Designing a minibinder against a bacterial four-helix bundle protein

The target is a bacterial four-helix bundle protein, possibly one domain of a longer chain.

Target sequence: MVRQPQHFPLWRDANRLLLAIEQAMRDFPRYHKYTLGTDLRRQAMAICQLVRRAAPRGDDQVARVTQLVEAVDDLKLQIQLGKELQAFQSFKHFQAISELVVAVGKQSGGWRTLVPGLACPV

Starting binder: MNRALKALLRYYRYIAESEEEAERQFKEGVKRSVRLLKEIRAAPPGSPERKEALEKFYDEAGLGSYIAFKYLEELGYSLEEIIRIFREGEQ

Predicted complex (target, then binder):
């Protein structure tokens, strides 16, 4: 059970990303909303879950943080596809989503570099 | 330099666009962390003020400093020792 996830810095940005995507779905074109839009929402939720799963220290943490990094990279591709398909109707929504996914990507990638250096105190 | 700070420097080297920017962000992050940790120290143990200061650190210090702090805390370092360790990064 995750205890007090709201204080883990990356968790807040991951949740903001999910909420920003949910907001953008309100005016997503019907043709794309239940295909790409569903994929975007599911991927953002999966990222939030991966942040929670990667937080415990342990032998598997490097692998779990790596899974998170890969999931964020996949979401970036889905967001770019949405842009190319002109599915995002609001530039402000697209911009907010783009800034958040970059921020989550930077933090998760940086986290991946921290884990090996802090795996053993010696 | 402490192992936690070496890891924090690696974190900034990953996220920054250049070595110069990484060093700048690392030093700024360390200074910010020291300031926030001193605010925690200034608050009475168990007080609402200490809880607020701790939450401010979690919100403002950034992911790298958060993880470095939790690592040192889990190893049993006191708040005074953690502040001293972070201050070495200002040098």
């Amino acid at each position: 059970m995750v205890r007090q996830p709201q204080h883990f810095p990356l968790w807040r940005d991951a949740n903001r990303l999910l909420l920003a995507i949910e907001q953008a779905m309100r005016d997503f074109p019907r043709y794309h909303k239940y295909t790409l839009g569903t994929d975007l929402r599911r991927q953002a939720m999966a990222i939030c879950q991966l942040v929670r799963r990667a937080a415990p220290r342990g032998d598997d943490q490097v692998a779990r943080v790596t899974q998170l990094v890969e999931a964020v990279d996949d979401l970036k591709l889905q967001i770019q596809l949405g842009k190319e398909l002109q599915a995002f109707q609001s530039f402000k929504h697209f911009q907010a989503i783009s800034e958040l996914v970059v921020a989550v990507g930077k933090q998760s990638g940086g986290w991946r570099t921290l884990v090996p250096g802090l795996a053993c105190p010696v | 330099m402490n192992r936690a700070l070496k890891a924090l420097l690696r974190y900034y080297r990953y996220i920054a666009e250049s070595e110069e920017e990484a060093e700048r962000q690392f030093k700024e992050g360390v200074k910010r962390s020291v300031r926030l940790l001193k605010e925690i120290r200034a608050a009475p143990p168990g007080s609402p003020e200490r809880k607020e200061a701790l939450e401010k650190f979690y919100d403002e210090a950034g992911l790298g400093s958060y993880i470095a702090f939790k690592y040192l805390e889990e190893l049993g370092y006191s708040l005074e020792e953690i502040i001293r360790i972070f201050r070495e990064g200002e040098q």

The site joins the target's N-terminal segment, a patch around R57, and the helix and loop running from K106 to P121. The binder meets it with helices 1, 3 and 4, and the starting design serves as the first running best. Every structure and binding verdict here is computed, not measured.

1. In which direction do Y11S and I67W push binding? Prediction: Sharply downward. In the running best, Y11 on helix 1 covers target G110 and L114, while I67 on helix 4 meets target W111 and L114. Serine may leave a gap and tryptophan may crowd the patch, but their effects cannot be separated.

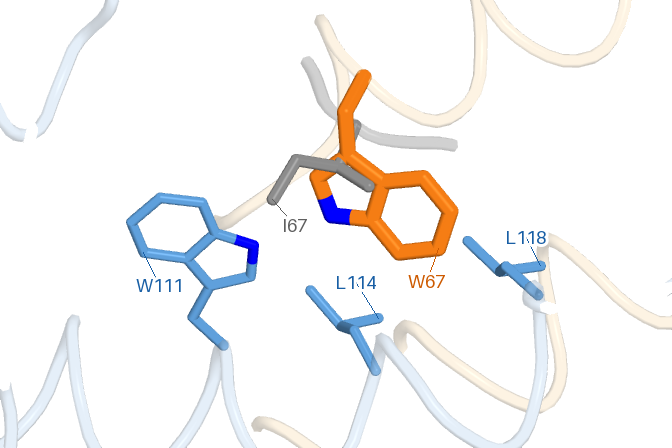
I67W overlaid on the earlier pose, with the old side chain gray, the new one orange, and target W111, L114 and L118 blue. The close-ups each come from a single predicted structure, whose polar contacts are dashed; a bond that most other predictions lack is treated as absent in the text.

2. Do R10K, E74K and L75F strengthen binding? Prediction: No, it gets much weaker. R10 on helix 1 only grazes the target. On helix 4, E74 forms a salt bridge with target R57 and L75 touches target P121. Lysine at 74 plausibly turns attraction into repulsion.

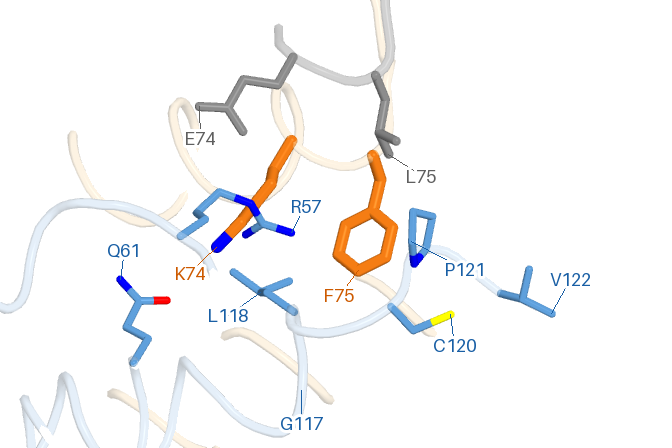
E74K and L75F overlaid on the earlier pose, near target R57 and P121.

3. Would dropping the mutant with Y66E and E74Q mean missing a better binder? Prediction: No, binding declines steeply. Helix 4 gives up both the ring lying against target F8 and P9 and the charge paired with target R57. Either loss could matter.

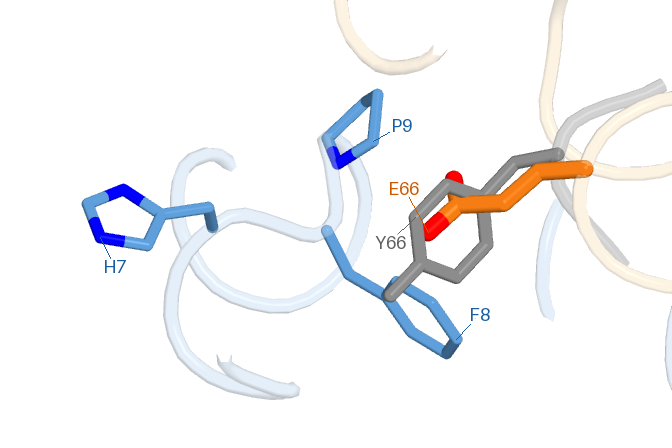
Y66E beside target H7, F8 and P9.

4. Should we worry that A7V might harm binding? Prediction: Yes, binding worsens. A7 on helix 1 sits against target L118, where branched valine may not fit. The mutant has no reliable modelled placement to confirm this.

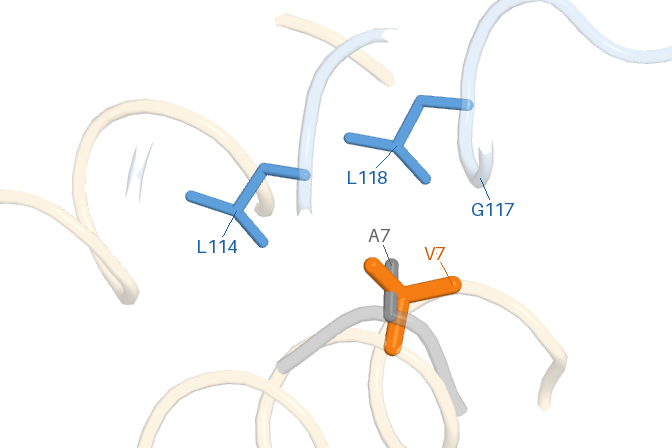
A7V with target L114, G117 and L118.

5. How would R3Y, A7S and L63I change the interaction? Prediction: They would weaken it greatly. Binder R3 on helix 1 hydrogen-bonds to the backbone of target G117 and C120, which tyrosine may fail to do. Serine adds polarity beside target L118, and isoleucine reshapes helix 4's contact with target F8, P9, L10 and Q107.

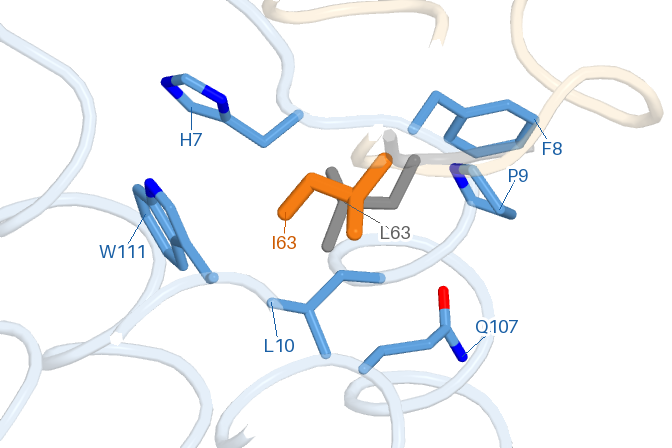
L63I among target F8, P9, L10, Q107 and W111.

6. Does I67A cost us any binding? Prediction: Yes, some is lost. Alanine is probably too short to reach target W111 and L114 as isoleucine does, suggesting that this hydrophobic patch needs filling.

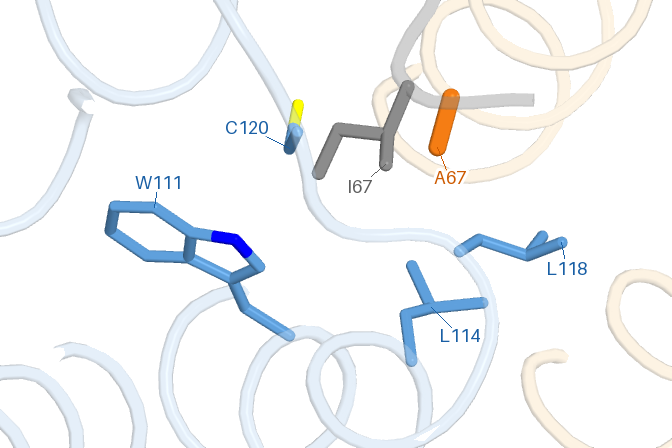
I67A facing target W111 and L114.

7. Which way do Y66W and Y71L move binding? Prediction: Far downward. On helix 4, Y66 rests on target F8 and P9, and Y71 on target L118 and P121. Enlarging one ring and removing the other may spoil the fit, though neither substitution can be singled out.

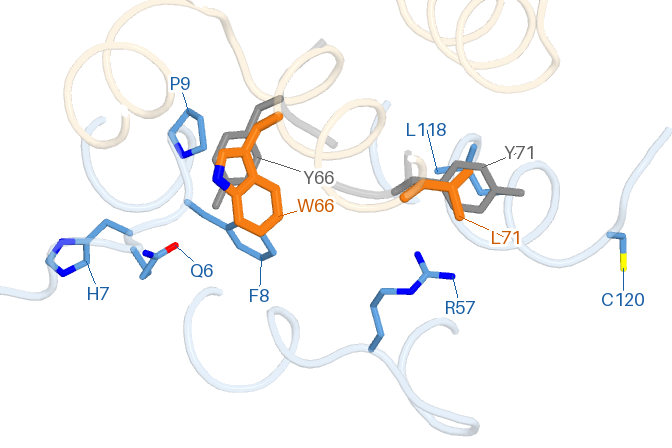
Y66W and Y71L with target F8, P9, R57 and L118.

8. Do D59Y and Y71W tighten binding? Prediction: No, it becomes far weaker. D59 on helix 3 makes a salt bridge with target R12 that neutral tyrosine cannot keep. Tryptophan at 71 may also be too bulky beside target L118 and P121.

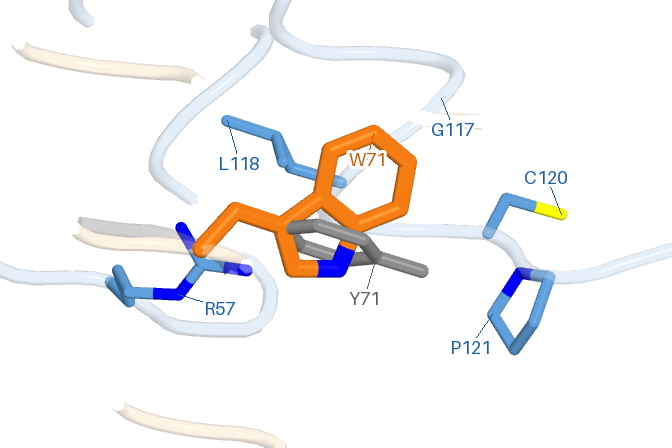
Y71W near target R57, L118 and P121.

9. If we set aside the mutant with A4E, I15Y and E55M, do we miss a better binder? Prediction: No, it binds much worse. On helix 1, A4 brushes target L118 and I15 leans on target K106; E55 on helix 3 meets target H7. A charge near leucine or extra bulk at 15 could be responsible.

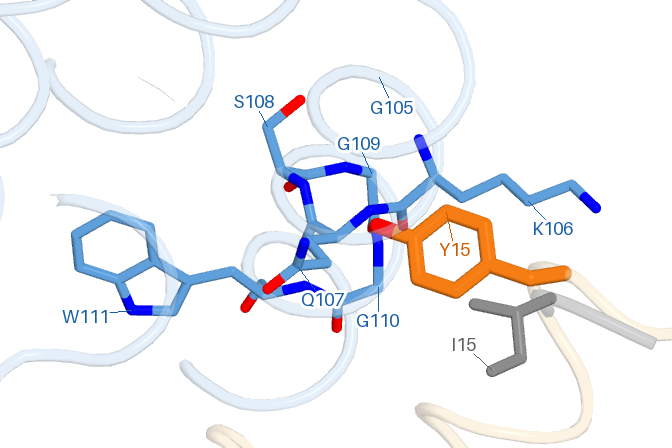
I15Y overlaid on the earlier pose, near target K106.

10. Are Y11H, Y14W and Y66I cause for concern? Prediction: Yes, binding falls substantially. Y11 and Y14 on helix 1 both cover target G110, and Y14 also reaches target G109 and T113. Glycines expose a flat helix surface that suits rings, and these tyrosines may fit it better than their replacements. Position 66 also loses its ring beside target F8.

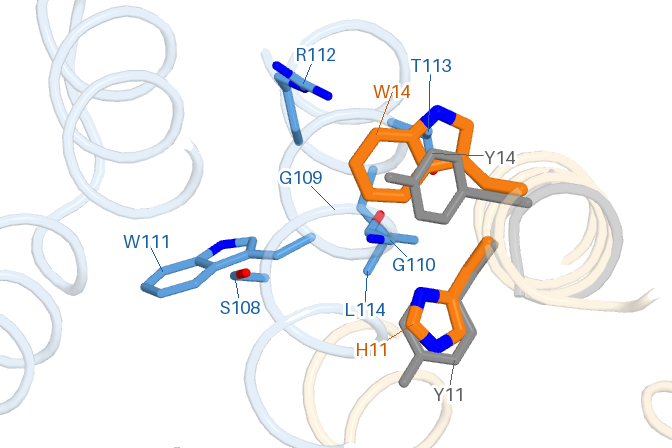
Y14W and Y11H overlaid on the earlier pose, against target G109, G110, T113 and L114.

11. What would A4R, R10M and E74L do to the interaction? Prediction: They would weaken it severely. A4 and R10 make only glancing contacts, so the lost salt bridge from E74 to target R57 is a natural suspect. However, none of these mutants changes E74 alone.

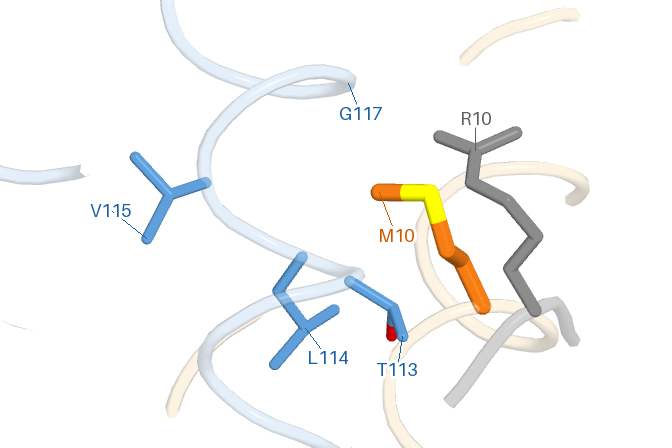
R10M overlaid on the earlier pose, near target T113 and G117.

12. Do I67L and K70E carry a cost in binding? Prediction: No, binding improves, and this mutant becomes the running best. Leucine keeps the contacts with target W111 and L114. On helix 4, K70 has no steady partner, whereas E70 lightly touches target R57. Binder A7 gains contact with target G117, and binder D59 a hydrogen bond to target H7. Better shape, more suitable charge or both may explain the gain.

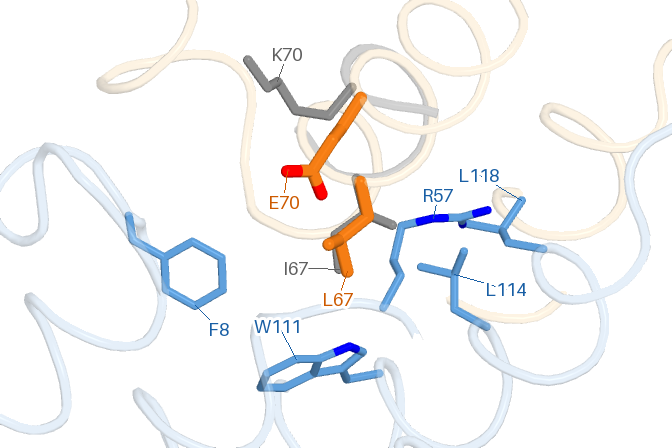
I67L and K70E with target R57, W111 and L114.

13. In which direction do A7G and Y14K send binding? Prediction: Steeply downward. Glycine removes the methyl group against target G117 and L118 and may loosen helix 1. Lysine puts a flexible, charged chain where a ring covers target G109, G110 and T113.

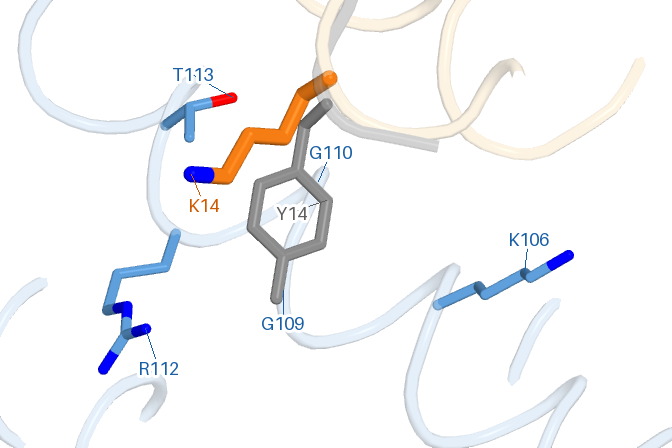
Y14K beside target G109, G110 and T113.

14. Does L75Q strengthen binding? Prediction: Yes, and it joins I67L and K70E in the running best. Leucine touches target P121, while glutamine has no lasting target contact. That packing appears dispensable, but the contacts do not explain the improvement.

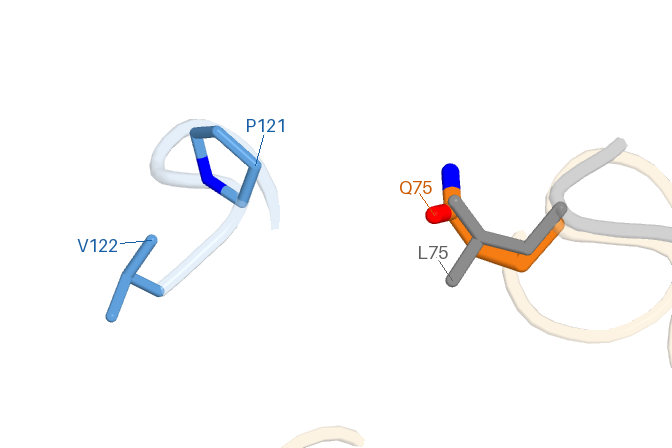
L75Q near target P121 and V122.

15. Would discarding the mutant with Y66W and A68V lose us a better binder? Prediction: No, binding declines. Tryptophan meets target R3, F8 and P9, just as tyrosine does in the running best. Position 68 on helix 4 goes from no steady contact to grazing target L114, but binder L63 loses target W111, hinting that the added bulk disturbs nearby packing.

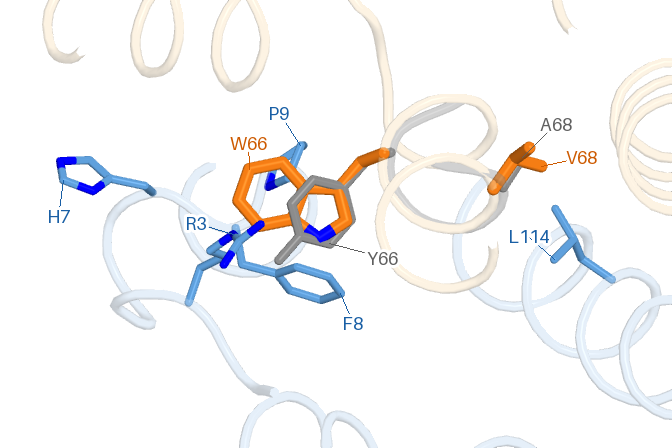
Y66W and A68V with target R3, F8, P9 and L114.

16. Should we be uneasy about G64A and Y71V? Prediction: Yes, binding worsens greatly. On helix 4, A64 rests against target L114, which glycine only skims, and V71 keeps target L118 while adding R57. Yet binder A7 and L67 both lose target L114, and binder R10 loses a hydrogen bond to the backbone of target T113. The new methyl may act as a wedge, or the missing ring may matter.

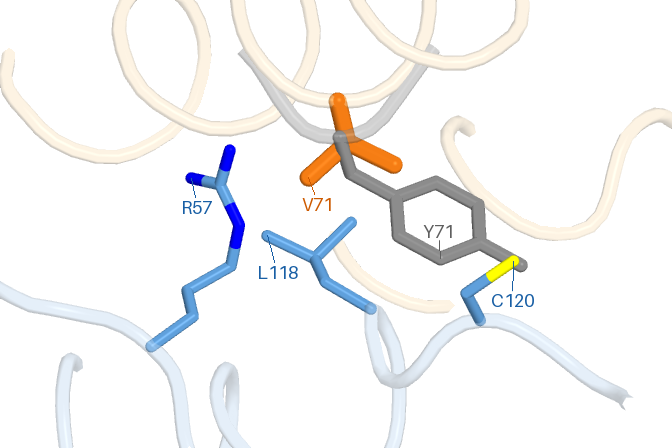
Y71V beside target R57, L118 and C120.

17. How would Y66W alone change the interaction? Prediction: It would weaken it sharply. The larger ring keeps the same target partners, R3, F8 and P9, while binder A7 loses target L114. The binder may shift to accommodate tryptophan, though the contacts hardly explain so large a drop.

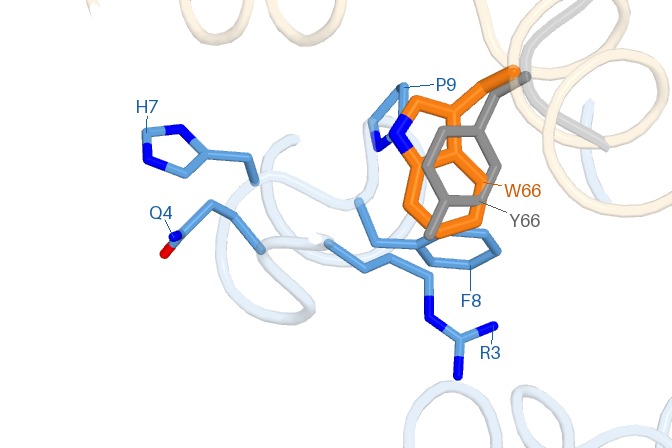
Y66W against target R3, F8 and P9.

18. Do E52A, L63D and Y66W cost us anything in binding? Prediction: No, they bring a large gain, and all three enter the running best. Position 52 on helix 3 has no steady target contact before or after. D63 gives up leucine's packing against target F8, L10 and Q107, keeps P9 and W111, and hydrogen-bonds to W111 and the L10 backbone. W66 keeps target F8 but trades R3 and P9 for P5, A55 and W111, while binder Y58 moves from target H7 to P5. Since Y66W alone lowers predicted binding, the smaller, hydrogen-bonded aspartate may let the ring settle differently, although a role for E52A cannot be excluded.

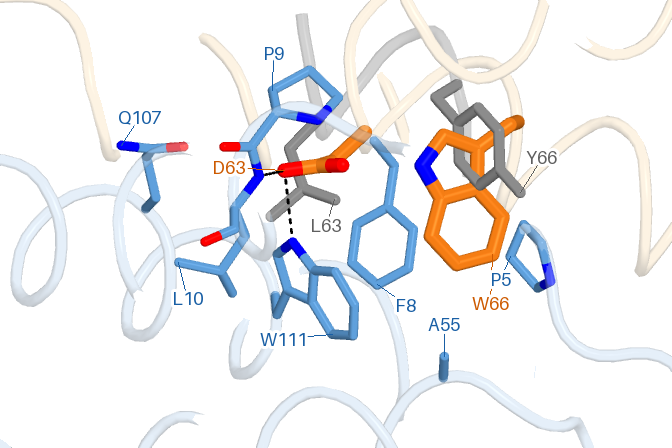
L63D and Y66W among target P5, F8, P9, L10, A55 and W111.

The overall best carries E52A, L63D, Y66W, I67L, K70E and L75Q. Its interface is modelled with confidence, and its predicted binding is far better than the starting design's.

Final binder: MNRALKALLRYYRYIAESEEEAERQFKEGVKRSVRLLKEIRAAPPGSPERKAALEKFYDEAGDGSWLAFEYLEEQGYSLEEIIRIFREGEQ

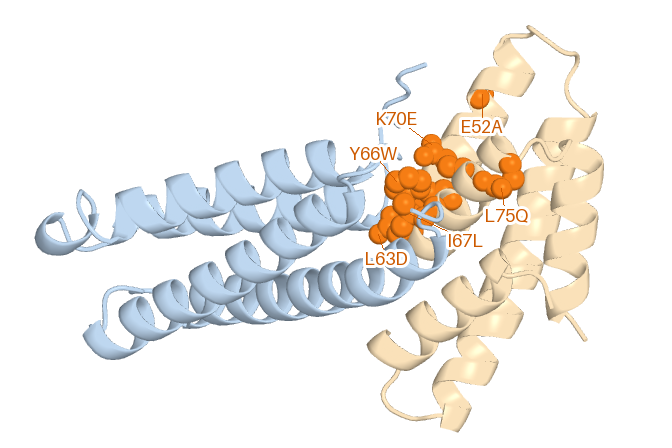
The final complex, with the target pale blue, the binder pale orange, and side chains that differ from the start as orange spheres.

What does this target want from a binder? On helix 1, the predictions favor arginine at 3 to hydrogen-bond with the target backbone, a small alanine at 7 against target L114 and L118, and tyrosines at 11 and 14 over the glycine patch. On helix 4, they favor leucine at 67 against target W111 and L114, and a hydrogen-bonding aspartate at 63 together with tryptophan at 66. Position 75 does better with polar glutamine than with leucine.

Around this core, the predictions favor acidic side chains facing the target's arginines: binder D59 pairs with target R12, binder E70 and E73 with target R3, and binder E74 with target R57. They disfavor valine at 7, alanine at 67, and tryptophan at 66 without its accompanying substitutions. Removing the salt bridges or replacing the tyrosines at 11, 14 and 71 also looks unfavorable, although that evidence comes only from mutants with several substitutions.